Reshaping a minibinder against Sinocyclocheilus ribonuclease H

The starting design is a 63-residue minibinder with a helix and three strands, and it lays its third strand alongside a strand of the target, ribonuclease H from Sinocyclocheilus. All structures and binding effects here are predictions from scoring modelled interfaces, not measurements.

Target sequence: LTSLLKKDEPFVWSESQDTAMRMPTAYVDGCSYNQQGNLKAGAGVVWLNNDPCPPQQFKLGPHSSQYAEIAAILITLQFAASHNIKELFICTDSNYARLSFTCHLAGWKQNGFKTANNKPVKHQELFQACEAIVTEHDMIVYWKKVRGHSRQPGQDKDLNDQTDAIAKAGALHGES

Starting binder: MMREIRRIVRRMKRKLRRMGAREIEATVTLAPYSPTIVSVSYVFRHYLGGDEVEATMTTRLPA

A model of the two together, with the target as the first chain:
Amino acid sequence: LTSLLKKDEPFVWSESQDTAMRMPTAYVDGCSYNQQGNLKAGAGVVWLNNDPCPPQQFKLGPHSSQYAEIAAILITLQFAASHNIKELFICTDSNYARLSFTCHLAGWKQNGFKTANNKPVKHQELFQACEAIVTEHDMIVYWKKVRGHSRQPGQDKDLNDQTDAIAKAGALHGES
Amino acid sequence: MMREIRRIVRRMKRKLRRMGAREIEATVTLAPYSPTIVSVSYVFRHYLGGDEVEATMTTRLPA
Repeated sequence: LTSLLKKDEPFVWSESQDTAMRMPTAYVDGCSYNQQGNLKAGAGVVWLNNDPCPPQQFKLGPHSSQYAEIAAILITLQFAASHNIKELFICTDSNYARLSFTCHLAGWKQNGFKTANNKPVKHQELFQACEAIVTEHDMIVYWKKVRGHSRQPGQDKDLNDQTDAIAKAGALHGES
Repeated sequence: MMREIRRIVRRMKRKLRRMGAREIEATVTLAPYSPTIVSVSYVFRHYLGGDEVEATMTTRLPA
């Protein structure tokens, strides 16, 4: 309880390579199938080295792929919070998701979640839920861009491909 | 109130810079239903594992 006796907790990044190697890392993906006008969305979350858990598969119901991409992030943050994870990598191939969190969200919070055309931001409820978790649990999220169709082999491609397959299975077959 | 918020933000930016963060942007938001709740969202770049990555965090400030 030493942290309760200090005015400012130091932001400790000592041995940053060790911290990065130990930091929980989630590959996230969302997808949606249009089956004769009926949307079926799914989400997948794959944790590097299965830490803290094995791959997670979710059925999201009748939603867009953009909804599914943000929902996958929300699920990841909820899980991280329940495990007292305060710092994590989120790896995504979605520019929509990444730019929403890193470029737009702060402004949306200030203007009441309105677009430039003064219309409600799509999926506002998901972004607000993510922000509530981050704020309540004092989280830092590190965003890693993964190329969705990379010709170079590597861990990011392998795990992103696995996560894509899990999201598709969630959409079509349900929770794992 | 604003002077205190600016001081807190400067202190946080200094902490982040000491730890290697760069291009730190801070955005202050007042809650619409509770004017005593202030949040500050930070977006910054940071070196982790030899790569530069973007990071986000949001803190709540006391009234």

Binder Glu54 and Thr56 pair through their backbones with target Trp143 and Val141, and Glu54 also forms a salt bridge with target Arg98. The binder's His46, Leu48, Val53 and Ala55 gather around the target's Phe89 and Tyr142, while its first two strands reach the helical face bearing Ala106, Lys109 and Gln110. Edits always refer to the binder, and each variant is compared with the incumbent, the best design so far.

The first variant, Glu54Lys/Thr58Val, is a much poorer predicted binder. Lys54 keeps the strand pairing but puts a positive charge beside target Arg98, and Val58 trades a hydrogen bond to target Glu131 for packing on Thr135. The pose shifts. Repulsion is a plausible cause, though the edits cannot be separated.

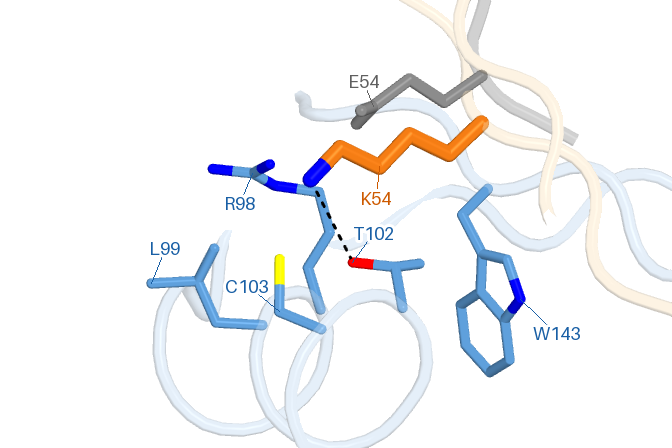
Glu54Lys near target Arg98, Thr102 and Trp143, with the old side chain gray, the new one orange and target residues blue. Each close-up shows one of several predicted models, with close polar atoms joined by dashes; the text follows the consensus of the predictions, so the two can differ.

With Arg11Met/Ala55Val, predicted affinity falls. Helix position 11 has no steady contact before or after. In the third strand, Ala55 rests on target Tyr142, whereas Val55, in a shifted pose, only grazes target Phe58, Lys59 and Leu60. A branched side chain may fit the original site badly.

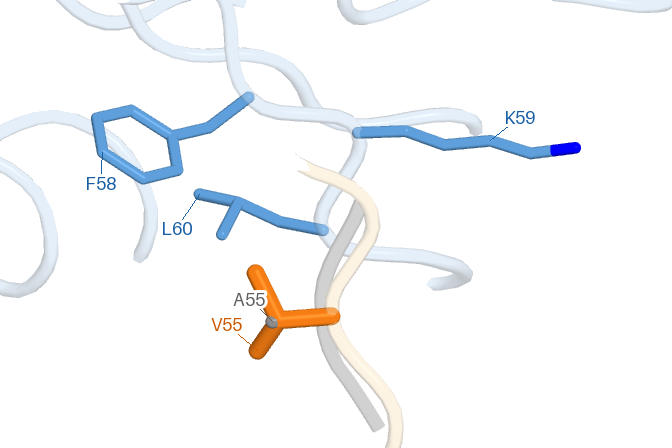
Ala55Val with target Phe58, Lys59 and Leu60, the old binder overlaid on the new pose.

Thr27Glu is computed to be strongly unfavorable. The first-strand threonine sits against target Ala106 and Gln110, and with glutamate the binder finds no reliable placement. A charge may be unwelcome on this neutral patch, but there are no contacts to confirm that.

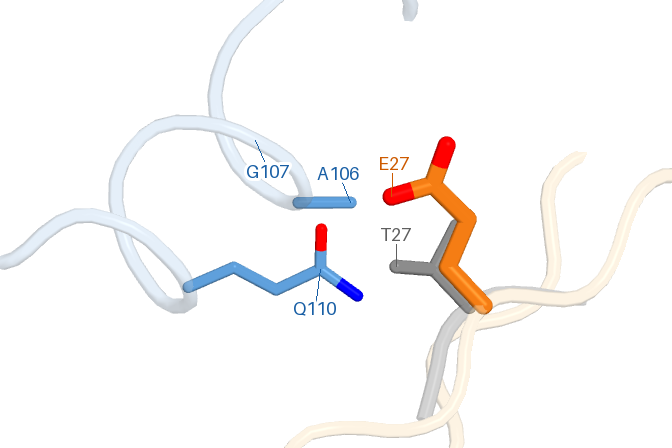
Thr27Glu beside target Ala106, Gly107 and Gln110.

Thr27Gln/Ala55Ile leaves the score about level. Gln27 has no steady partner, and Ile55 lies on target Phe58 and Leu60 instead of Tyr142. Because the pose is different, the tie does not show that the original interface accepts either edit.

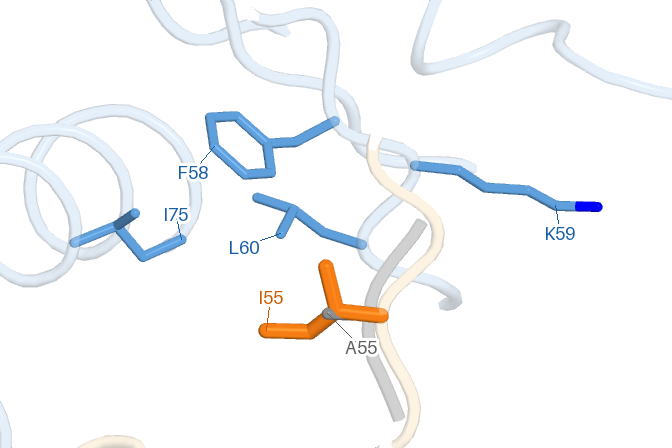
Ala55Ile with target Phe58, Leu60 and Ile75, the old binder overlaid on the new pose.

Val28Tyr/Ala55Phe is far inferior by the score. Phe55 reaches target Ile140 as well as Tyr142, but the binder shifts, and first-strand position 28 loses its backbone hydrogen bond to target Gln110, which Leu30 takes up. Each enlargement of Ala55 has come with a moved pose, suggesting limited room, although none is tested alone.

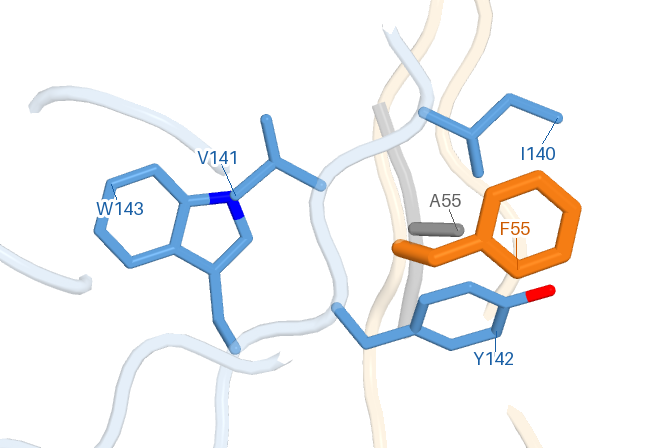
Ala55Phe against the target strand from Ile140 to Trp143.

Predicted affinity rises with Ser39Glu, which becomes the incumbent. In the second strand, the serine's hydrogen bond to target Lys109 becomes a salt bridge, and binder Thr58 and Arg60 make new contacts with target Thr135. The longer, charged side chain probably suits the lysine in this pose.

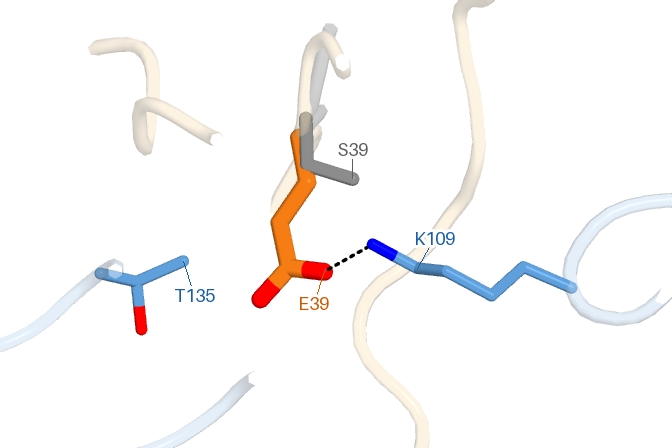
Ser39Glu with target Lys109 and Thr135.

Arg60Tyr makes a much poorer predicted binder. Near the end of the third strand, arginine's hydrogen bond to target Thr135 gives way to ring packing on the same residue. That modest exchange does not explain so large a drop.

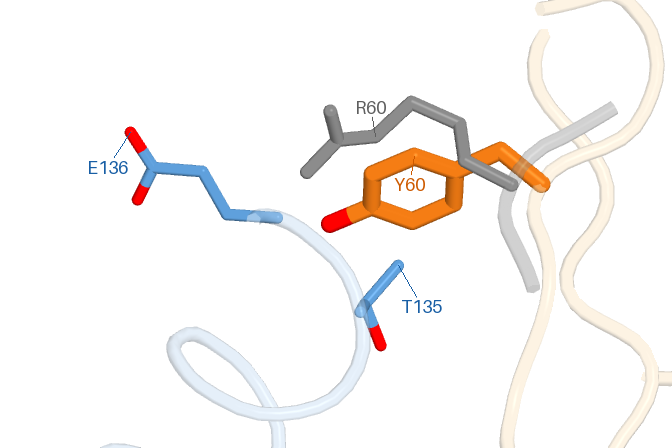
Arg60Tyr near target Thr135 and Glu136.

Glu54Tyr/Met57Phe is superior by the score and is carried forward. Tyr54 gives up the salt bridge to target Arg98 but keeps the backbone pairing with Trp143 and the packing on Thr102. Phe57 adds target Phe11 to methionine's contact with Ile140. Broader hydrophobic contact may be the benefit; neither edit can take sole credit, but the salt bridge is evidently dispensable.

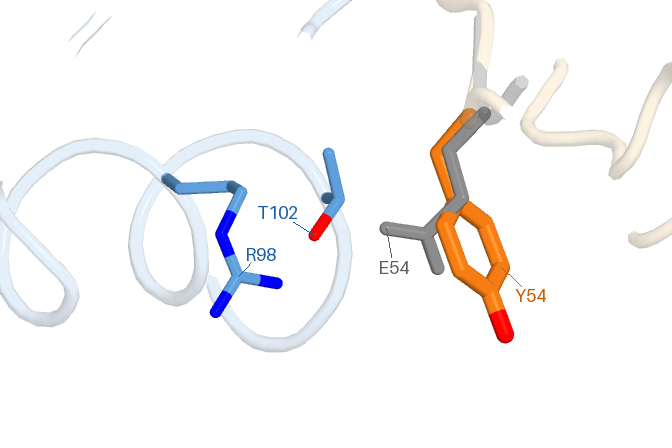
Glu54Tyr beside target Arg98 and Thr102.

Tyr42Phe is computed to be unfavorable. Neither ring at this second-strand position touches the target steadily, though binder Thr58 loses its packing on target Thr135. The contacts leave the hydroxyl's role unexplained.

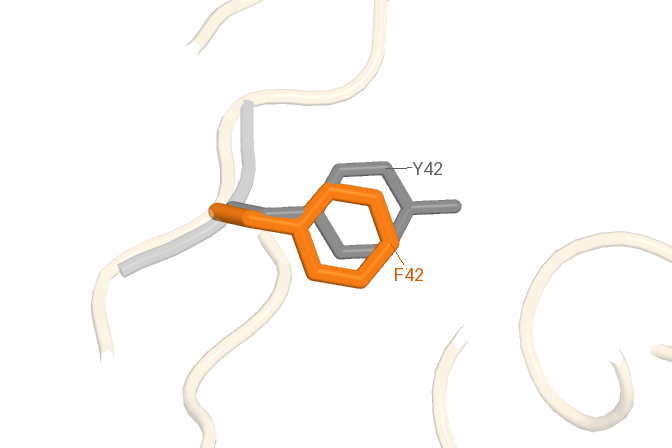
Tyr42Phe, with no target residue near enough to draw.

For Thr59Val/Arg60Tyr, predicted affinity falls. Val59 settles on target Phe11, which threonine only brushed. Tyr60 stays against target Thr135 but cannot make the salt bridge that arginine forms with Glu136 in this incumbent. That loss may outweigh the added packing here.

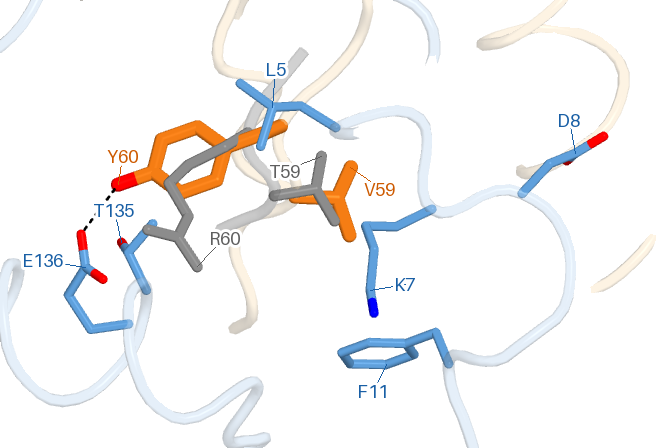
Thr59Val/Arg60Tyr near target Lys7, Phe11, Thr135 and Glu136.

His46Phe/Arg60Tyr is a better predicted binder and takes over as incumbent. His46, in the second strand, has by now lost steady contact, whereas Phe46 lies against target Tyr142. Tyr60 again forfeits the Glu136 salt bridge but now touches target Lys7 as well as Thr135. The pose shifts, bringing helix residues Met12 and Met19 onto target Tyr142 and Lys15 into a salt bridge with target Glu87. Tyrosine's effect at 60 seems to depend on its setting, and Phe46 may supply a suitable one, though it is never tested alone.

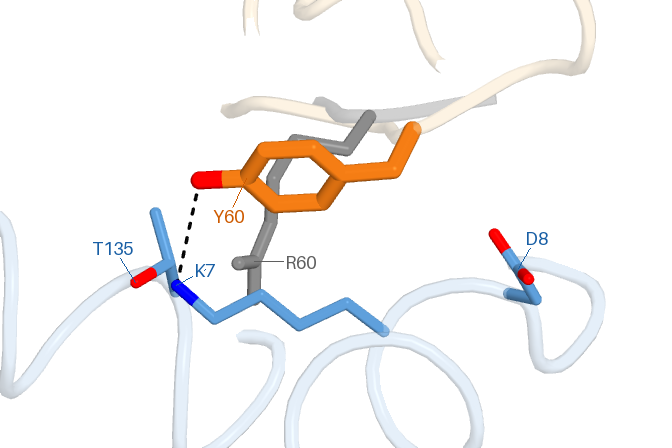
Arg60Tyr with target Lys7, Asp8 and Thr135, the old binder overlaid on the new pose.

Val53Ala/Phe57Asn scores about the same, so the incumbent stays. Ala53 still reaches target Phe89. Asn57 loses target Phe11 but keeps Ile140 and hydrogen-bonds to the backbone of Met139, perhaps in compensation. Binder Phe46 also leaves target Tyr142, so that contact is not essential here.

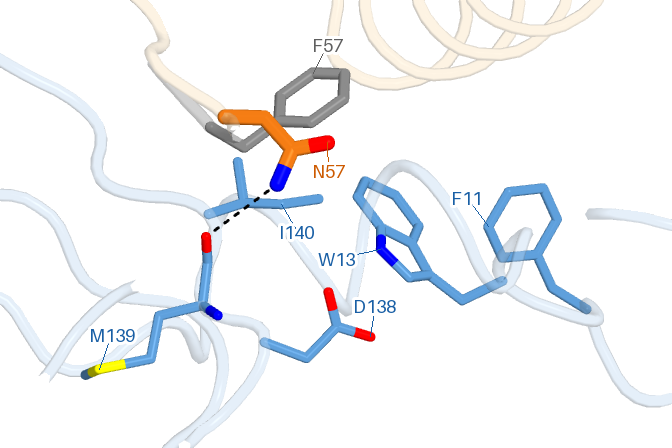
Phe57Asn among target Phe11, Met139 and Ile140.

Val53Ile hardly moves predicted affinity. The longer third-strand side chain adds target Tyr142 and Lys144 to valine's contact with Phe89, so the site appears to have spare room without rewarding its use.

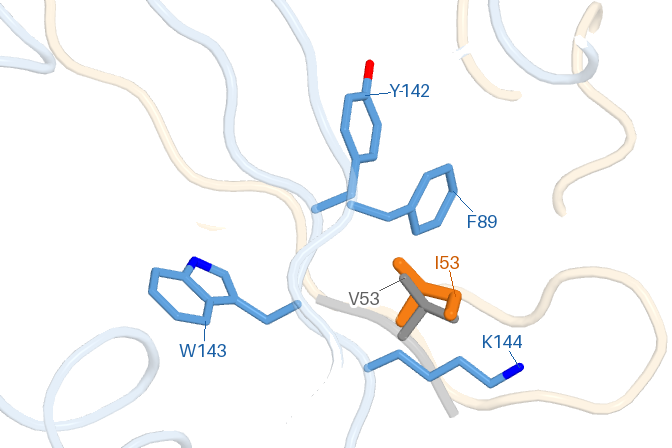
Val53Ile against target Phe89, Tyr142 and Lys144.

Tyr54His is computed to be roughly neutral. In the incumbent, tyrosine hydrogen-bonds to target Arg98 and leans on it and on Trp143. Histidine drops these contacts but preserves the Thr102 packing and the backbone pairing, which may be what matters more.

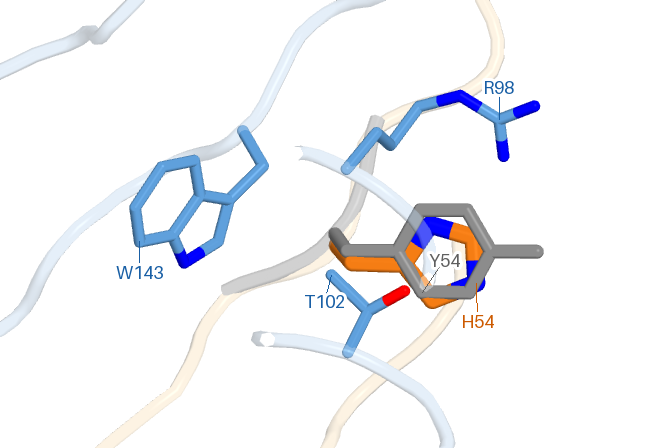
Tyr54His with target Arg98, Thr102 and Trp143.

Ile37Val gives an essentially equal predicted binder. Neither residue at this second-strand position has a steady target contact, so the missing methyl probably has little to disturb.

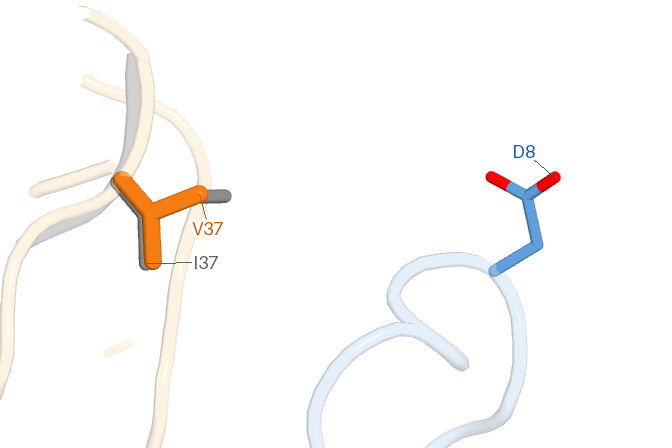
Ile37Val with target Asp8.

Glu39Lys also leaves the score much as it was, despite reversing a charge. In the current pose Glu39 merely rests against target Lys109, with no salt bridge, and lysine does likewise. The earlier advantage of an acid may have belonged to the earlier pose.

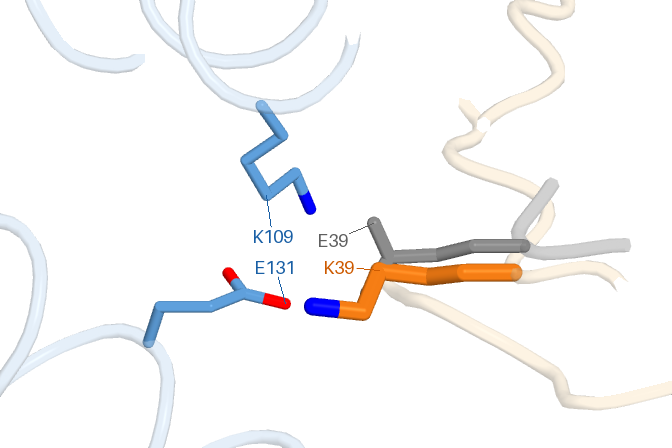
Glu39Lys near target Lys109 and Glu131.

With Arg18Tyr, predicted affinity is nearly unchanged. This helix position goes from no steady contact to packing on target Trp13 and Gln17, and other helix residues reach the target's N-terminus. The contacts do not explain why these additions bring no gain.

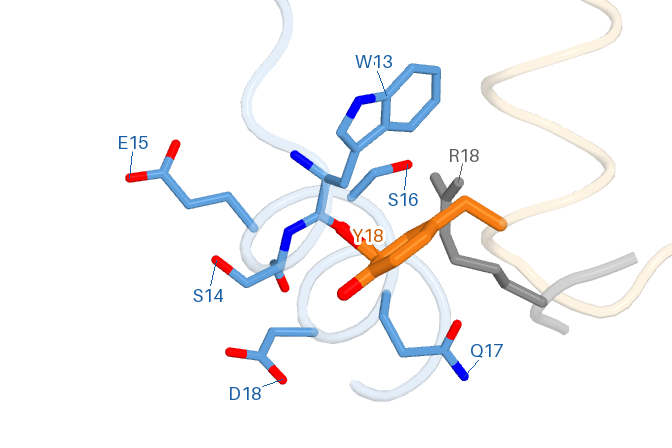
Arg18Tyr beside the target segment from Trp13 to Asp18.

The best design is therefore Ser39Glu/His46Phe/Glu54Tyr/Met57Phe/Arg60Tyr, far superior to the start by the score and with a confidently predicted interface.

Final binder: MMREIRRIVRRMKRKLRRMGAREIEATVTLAPYSPTIVEVSYVFRFYLGGDEVYATFTTYLPA

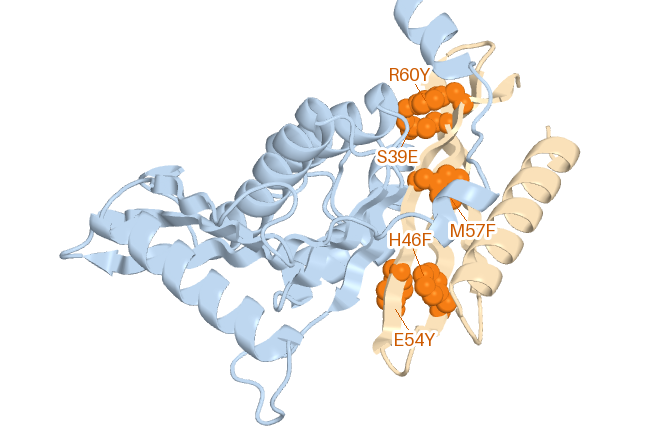
The final complex, target pale blue and binder pale orange, with side chains that differ from the start as orange spheres.

The predictions favor a binder whose third strand pairs through positions 54 and 56 with target Trp143 and Val141, flanked by hydrophobic side chains. Met12, Met19, Phe46 and a small Ala55 surround target Tyr142, and alanine, valine or isoleucine at 53 can meet Phe89. Position 54 suits a neutral ring, either tyrosine or histidine. Position 57 does well with phenylalanine over target Phe11 and Ile140, while asparagine is tolerated alongside Ala53. At the edges, binder Lys15 pairs with target Glu87 and Ser41 with Lys109; glutamate at 39 is favored where it can bridge to that lysine.

The predictions argue against glutamate at 27, removing the Tyr42 hydroxyl, and tyrosine at 60 without Phe46. Less firmly, because they come only in paired edits, they discourage lysine at 54 beside target Arg98 and larger residues at 55. Extra contacts alone do not ensure a better predicted binder.